The starting design was a 64-residue minibinder that laid two helices against a mostly helical face of a DUF4145 domain-containing protein from Actinomycetes.

Target: MTWRPSHTETHRYPNVPEHIAEAATEAYECHSCEHYRGAIMLARAVIEATAKDNSITTGTLFNKIEKMATSGLIRTVIKDAAHGVRELGNEMAHGDFVDPITPEESELVIHLMGEILNDVYQSPAVISQAQQAAQARQAQGGQQ

Starting binder: SVAERSRRRLLRIYRSIAELMPKDYRAALRRAGGDPRALRRAEEERRSVQRFMAFVWRLIERGA

A model of the two together, with the target as the first chain:
């Protein structure tokens, strides 16, 4: 039994590129340690890195979120919610720290980061794995 | 107050999704053109949006 030295709640992001998954895990851990500004800044960085990994490298974050949606990488509801998160992050990024970040706002941001990673990486990977399994069964003597 | 400002931010997100959801759903139905698989996907997305809205609402209630 390991002692719990500064035990932070953590979360893994399977099927996500390693450098992006590590940053997302750090964002989650920041949130669990009540480091909400850090969590939001890291979550925003994760969204930027996700866009870059999918060849969306130019424009504002607004433009990148829109292009991810029009490219079919994220669902429409996720795009709309991501703009709400973008606006919250913009308030932080402009150096105006007068408005405190609440735990609920941080939790929403972490959840939306997870939904984006799910849409872009995790859901497609599960679908691909199911298709490969079906093809293997077809190769044994059947079709479909 | 901080709590009231936070609640207003979360409410704006909630209302924005609620406003857009019917339009997105109707567009998905038109694209489906009667195809059963596409209709099922449209319904699954509608349910996903409702679950997300419920999640945001719980955050609003908890922060009250």
């Amino acid at each position: 039994m390991t002692w719990r030295p500064s035990h932070t709640e953590t979360h893994r992001y399977p099927n996500v590129p390693e450098h992006i998954a590590e940053a997302a895990t750090e964002a989650y851990e920041c949130h669990s340690c009540e480091h909400y500004r850090g969590a939001i800044m890291l979550a925003r960085a994760v969204i930027e890195a996700t866009a870059k990994d999918n060849s969306i490298t130019t424009g504002t974050l607004f433009n990148k979120i829109e292009k991810m949606a029009t490219s079919g990488l994220i669902r429409t509801v996720i795009k709309d919610a991501a703009h709400g998160v973008r606006e919250l992050g913009n308030e932080m990024a402009h150096g105006d720290f007068v408005d405190p970040i609440t735990p609920e706002e941080s939790e929403l941001v972490i959840h939306l980061m997870g939904e984006i990673l799910n849409d872009v990486y995790q859901s497609p990977a599960v679908i691909s794995q199911a298709q490969q399994a079906a093809q293997a069964r077809q190769a044994q003597g059947g079709q479909q | 107050s901080v709590a009231e400002r936070s609640r207003r931010r979360l409410l704006r997100i909630y209302r924005s999704i609620a406003e857009l959801m019917p339009k997105d759903y109707r567009a998905a139905l038109r694209r489906a053109g009667g195809d059963p698989r596409a209709l099922r996907r449209a319904e699954e997305e509608r349910r996903s949006v409702q679950r997300f809205m419920a999640f945001v609402w719980r955050l609003i209630e908890r922060g009250a």

Helix 1 ran from the target's loop around Pro100 toward Asp80 and Thr76, while helix 2 covered Val77, Leu108 and His111 and reached Glu104 and Glu107. Every residue mentioned from position 75 upward is the target's, and the rest are the binder's.

All structures and effects on binding here were computed from a model of the interface, not measured. Each mutant was compared with the reference, meaning the best design up to that point.

## Mutant 1: Leu59→Ala

Leu59, in helix 2, rested against the target's Glu104, Glu107 and Leu108. Placed in the reference, Leu59→Ala shifted predicted binding sharply for the worse. The mutant could not be positioned reliably, probably because alanine was too short to cover Leu108 and the glutamates' nonpolar stems.

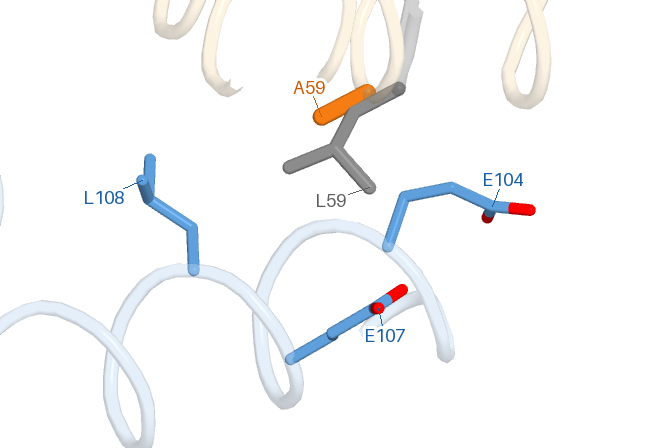
Leu59→Ala beside Glu104, Glu107 and Leu108, with the old side chain gray, the new one orange and target residues blue. Here and below, any dashes link polar atoms that lie close in one sampled model; the text follows the consensus of the predictions, so the two can differ.

## Mutant 2: Glu45→Arg

Glu45, in helix 2, only grazed the target's Arg75, Thr76 and Val77. Applied to the reference, Glu45→Arg was predicted to disfavor binding. No dependable binding mode emerged, and bringing a positive charge near Arg75 may have been the problem.

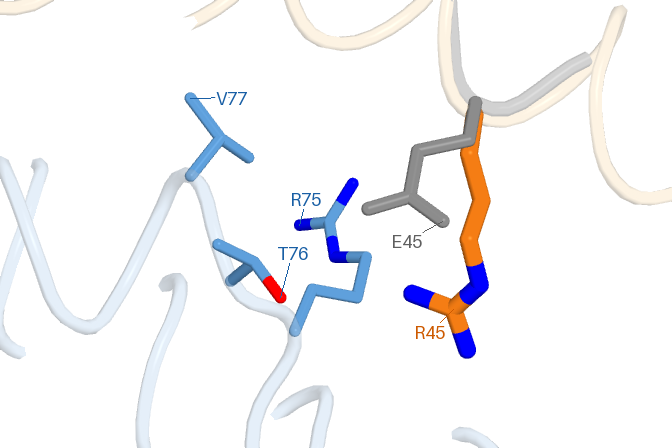
Glu45→Arg overlaid on the reference pose, near Arg75, Thr76 and Val77.

## Mutant 3: Ser6→Thr

Ser6, in helix 1, sat against the target's Thr102 and Glu105 and hydrogen-bonded to both. Bottom line on Ser6→Thr: much poorer predicted binding. The model lost confidence in the complex. Threonine keeps the hydroxyl, so its extra methyl probably crowded a tight spot.

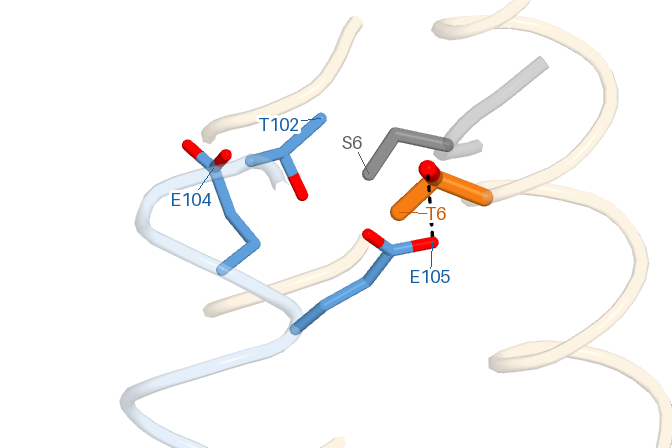
Ser6→Thr with Thr102, Glu104 and Glu105.

## Mutant 4: Ile17→Glu

Ile17, in helix 1, lay against the target's Ala81. Ile17→Glu moved computed binding in an unfavorable direction and left the binder's placement uncertain. A carboxylate is costly to bury against alanine, and the target's nearby Asp80 may also have repelled it.

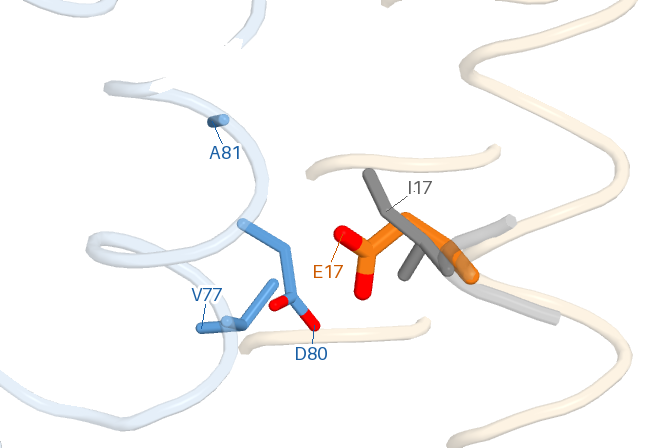
Ile17→Glu with Val77, Asp80 and Ala81.

## Mutant 5: Phe55→Ile

Phe55, in helix 2, spanned the target's Glu107, Leu108 and His111. In the model, Phe55→Ile strongly disfavored binding, and no trustworthy arrangement was found. Isoleucine is also hydrophobic, so the ring's reach and flat shape probably mattered.

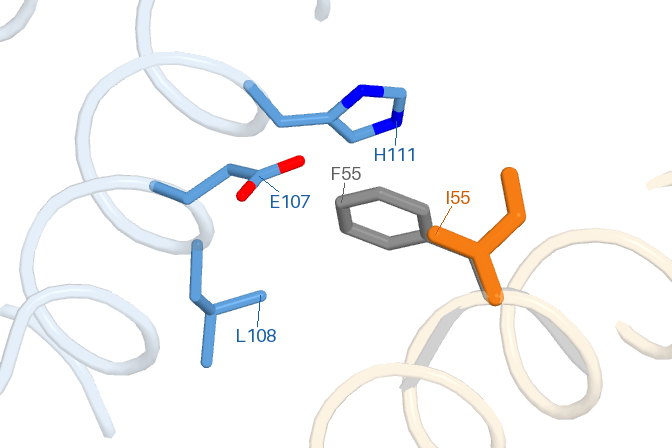
Phe55→Ile overlaid on the reference pose, with Glu107, Leu108 and His111.

## Mutant 6: Arg5→Asp

Arg5, in helix 1, hydrogen-bonded to the backbone of the target's Pro100. The upshot of Arg5→Asp was essentially unaffected predicted binding, so it was not kept. Asp5 sat near the like-charged Asp99, and the binder's Arg9 lost its salt bridge to Glu91. Both look unfavorable, so the contacts did not explain the tolerance.

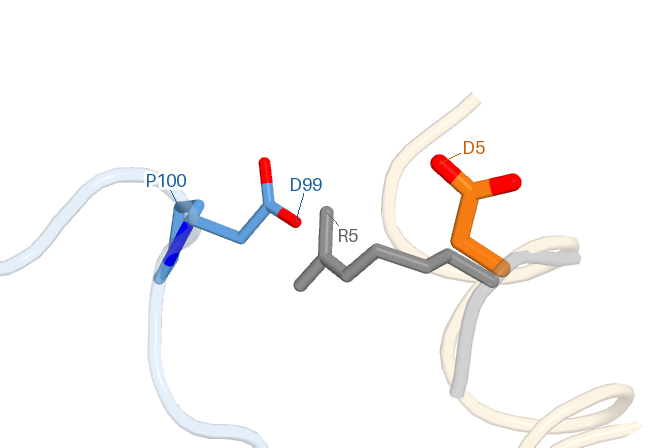
Arg5→Asp with Asp99 and Pro100.

## Mutant 7: Arg9→Glu

Arg9, in helix 1, leaned on the target's Leu88 and formed salt bridges with Glu91, Asp99 and Glu105. Introduced into the reference, Arg9→Glu shifted modelled binding unfavorably. The pose became unreliable, most likely because an acid now faced the acidic cluster that arginine had complemented.

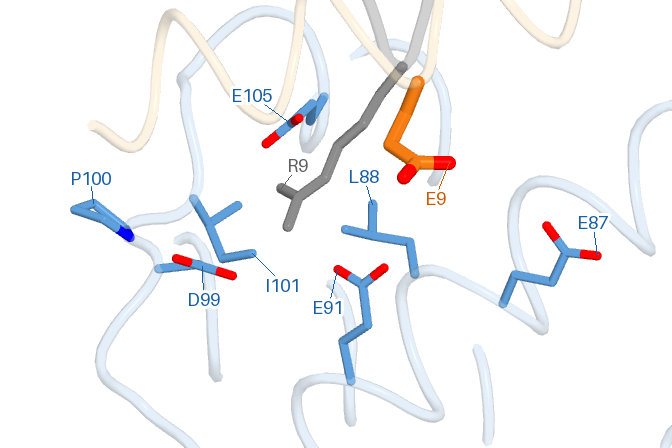
Arg9→Glu overlaid on the reference pose, with target residues including Leu88, Glu91, Asp99 and Glu105.

## Mutant 8: Phe55→Thr

This substitution again replaced the ring lying across the target's Glu107, Leu108 and His111. Phe55→Thr was computed to disfavor binding, though less severely than isoleucine. The complex was again uncertain. A small polar residue presumably left the patch uncovered, but nothing in the contacts explained the milder penalty.

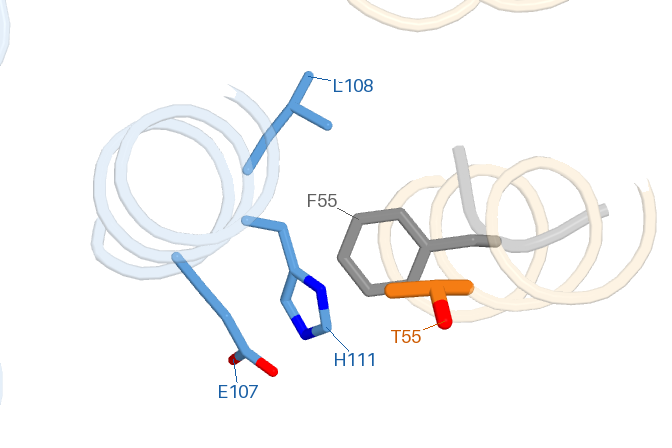
Phe55→Thr with Glu107, Leu108 and His111.

## Mutant 9: Leu10→His

Leu10, in helix 1, only brushed the target's Glu104, Glu105 and Leu108. The verdict on Leu10→His was far poorer predicted binding, without a well-defined placement. Such light contacts hardly accounted for that, although a rigid, polar ring may have disturbed packing near Leu108 or within the binder.

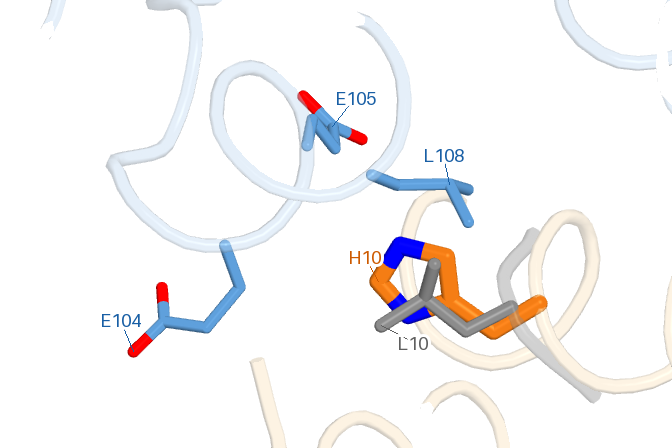
Leu10→His with Glu104, Glu105 and Leu108.

## Mutant 10: Val49→Phe

Val49, in helix 2, touched the target's Val77. Placed in the reference, Val49→Phe shifted predicted binding strongly for the better, and this mutant became the reference. Phe49 still met Val77, while the binder's Ile13 gained contact with Leu108. The larger ring probably buried more of Val77 and may have seated the helices more snugly.

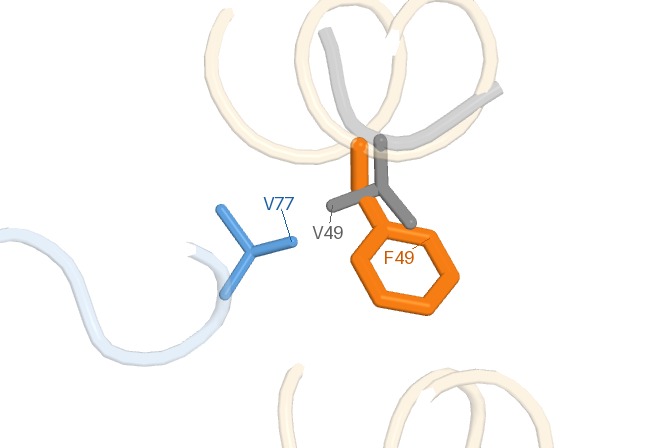
Val49→Phe with Val77.

## Mutant 11: Gly63→Leu

Gly63, at the end of helix 2, made only glancing contact with the target's Glu104. Added alongside Phe49, Gly63→Leu favored binding in the model and was carried forward.

Leu63 settled against Glu104, and the binder's Arg62 gained both packing and a salt bridge there. Arg5 now touched Asp99, though Ile13 lost Leu108. Leucine forms helices more readily than glycine, so it may have steadied this end while covering the glutamate's stem.

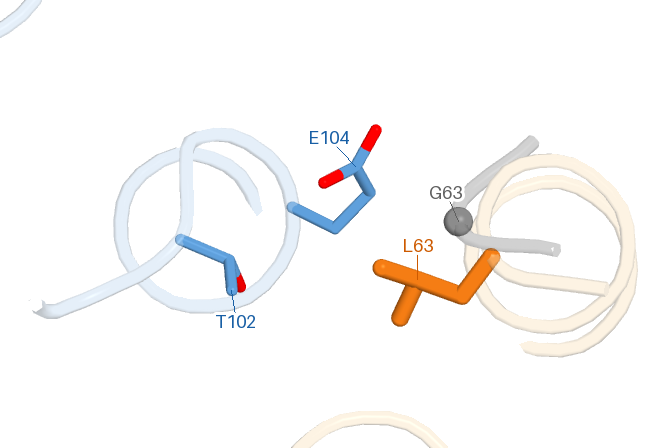
Gly63→Leu with Thr102 and Glu104.

## Mutant 12: Val2→Leu

Val2, at the start of helix 1, rested on the target's Pro100. Bottom line on Val2→Leu: predicted binding about the same, so valine stayed. Leu2 reached Thr102 as well as Pro100, and Ile13 regained Leu108. Extra contact at this probably exposed edge seemed to count for little.

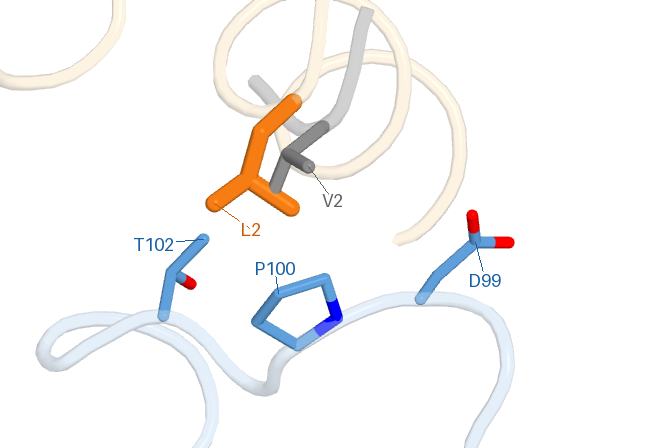
Val2→Leu with Asp99, Pro100 and Thr102.

## Mutant 13: Leu59→Glu

Leu59 still nestled among the target's Glu104, Glu107 and Leu108. Leu59→Glu pushed computed binding steeply downward, and the model could not settle on a complex. Glutamate likely both spoiled the nonpolar contact and repelled the flanking acids. Together with the alanine mutant, this suggested a need for hydrophobic bulk.

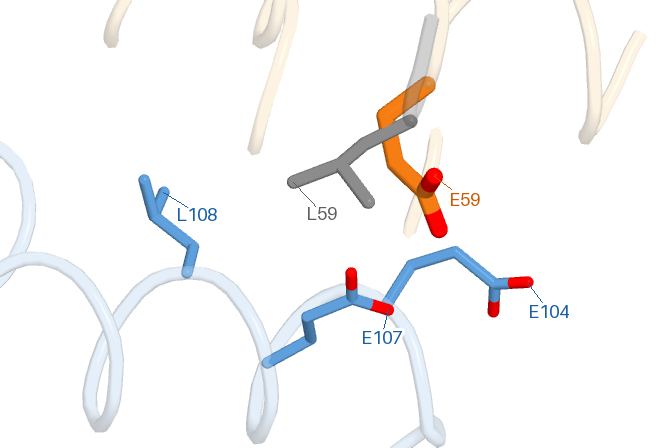
Leu59→Glu overlaid on the reference pose, with Glu104, Glu107 and Leu108.

## Mutant 14: Met21→Phe

Met21, in helix 1, had no consistent contact with the target. Applied to the reference, Met21→Phe was predicted to favor binding, and it joined Phe49 and Leu63 in the new reference. Phe21 reached the target's Val77, plausibly extending the nonpolar cover that Phe49 supplied from the other helix.

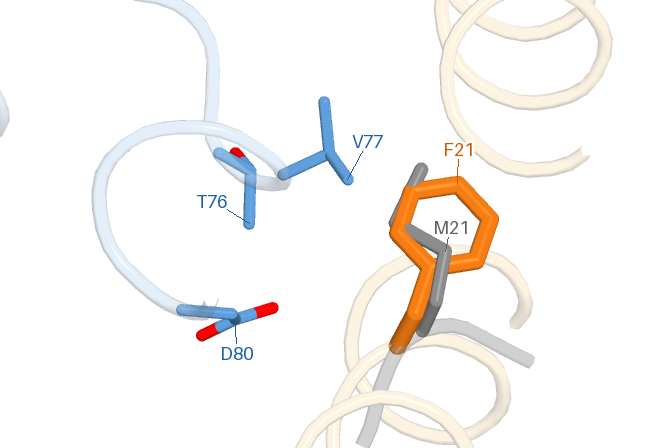
Met21→Phe with Thr76, Val77 and Asp80.

## Mutant 15: Arg37→Glu

Arg37, in helix 2, made no lasting contact with the target. The net result of Arg37→Glu was no appreciable change in predicted binding, and it was dropped. Glu37 also stayed clear of the target, which probably explains why reversing the charge mattered so little.

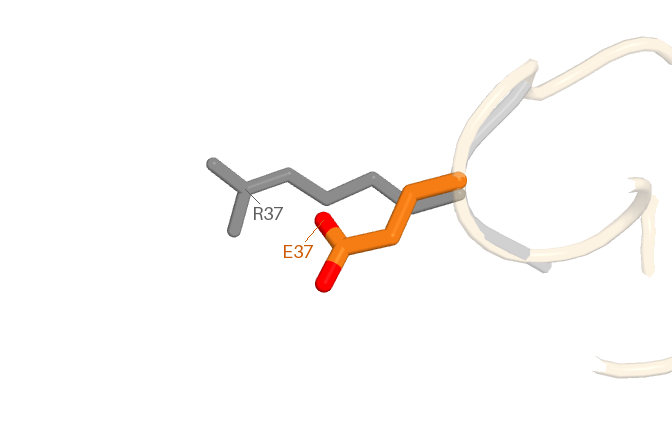
Arg37→Glu, with no target residue close enough to be drawn.

## Mutant 16: Phe55→Leu

Phe55 still covered the target's Glu107, Leu108 and His111. In this reference, Phe55→Leu shifted modelled binding unfavorably. Leu55 held on to His111 alone, and a new contact between the binder's Leu10 and Glu105 did not compensate. Like isoleucine and threonine, leucine apparently could not match the ring's breadth.

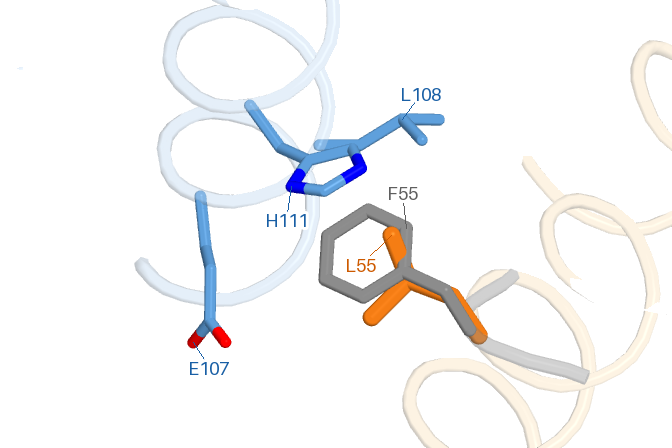
Phe55→Leu with Glu107, Leu108 and His111.

## Mutant 17: Arg9→His

Arg9 lay along the target's Leu88 and Glu91 and paired with Glu91, Asp99 and Glu105. Arg9→His was predicted to disfavor binding. His9 kept Leu88 and hydrogen-bonded to Glu91 and Glu105, but the salt bridges were gone. Shorter and mostly neutral, histidine probably could not satisfy the acidic cluster.

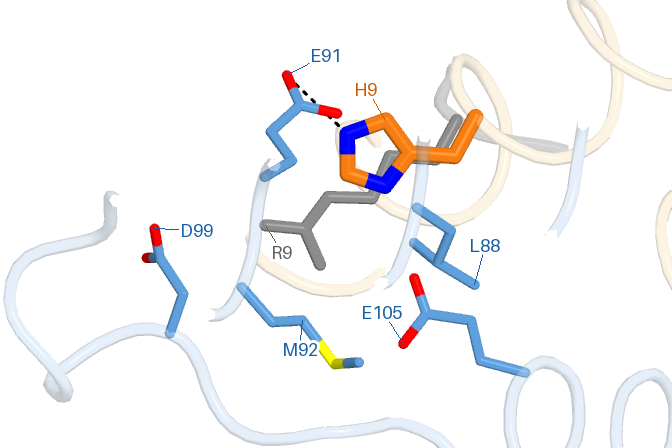
Arg9→His with Leu88, Glu91, Met92, Asp99 and Glu105.

## Mutant 18: Ser6→Gly

Ser6 hydrogen-bonded to the target's Thr102 and Glu105 and pressed against Thr102. Bottom line on Ser6→Gly: predicted binding roughly unaffected, so serine remained.

Gly6 only skimmed those residues. Elsewhere in the binder, Leu10 gained contact with Glu105, Arg9 lost its Glu91 salt bridge, and Phe55 lost Glu107. Given threonine's earlier penalty, small size seemed more important here than the hydroxyl.

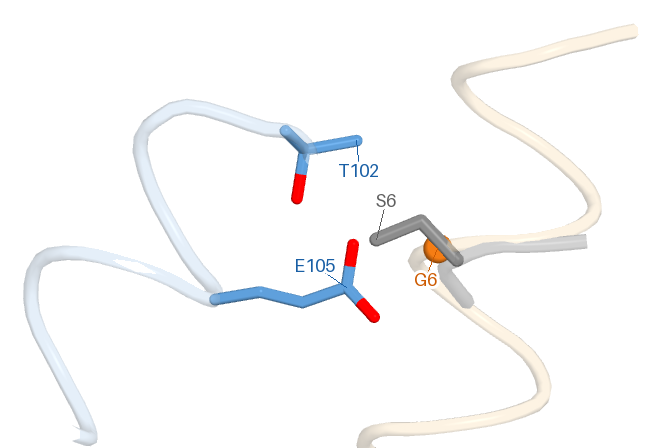
Ser6→Gly with Thr102 and Glu105.

## The resulting design

The best design overall was mutant 14, combining Val49→Phe, Gly63→Leu and Met21→Phe. Its interface was modelled with confidence, and its predicted binding was far better than the starting design's.

Final binder: SVAERSRRRLLRIYRSIAELFPKDYRAALRRAGGDPRALRRAEEERRSFQRFMAFVWRLIERLA

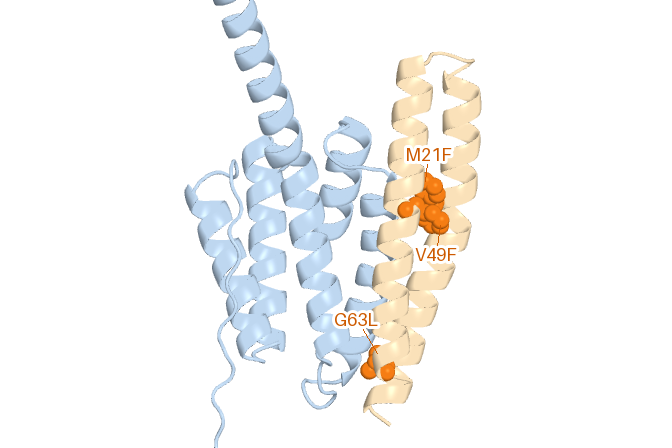
The whole final complex, with the target pale blue, the binder pale orange and the side chains that differ from the start as orange spheres.

## What this target wants

The predictions favored broad nonpolar cover over the target's Val77, Ala81, Leu108 and His111. That meant phenylalanines at binder positions 21 and 49 for Val77, isoleucine over glutamate at 17, and a ring at 55 that no smaller replacement matched. Phe52 also spanned this surface but was never varied. Leucine was preferred at 10 near Leu108, and at 59 and 63 beside Glu104.

The target's acidic cluster of Glu91, Asp99 and Glu105 favored a long, positive side chain, arginine, at binder position 9. Position 6 did best when small, whereas 2, 5 and 37 tolerated the substitutions tried.

The predictions argued against acids at 9, 17 or 59, arginine at 45 near the target's Arg75, histidine at 9 or 10, threonine at 6, and smaller side chains at 55 or 59.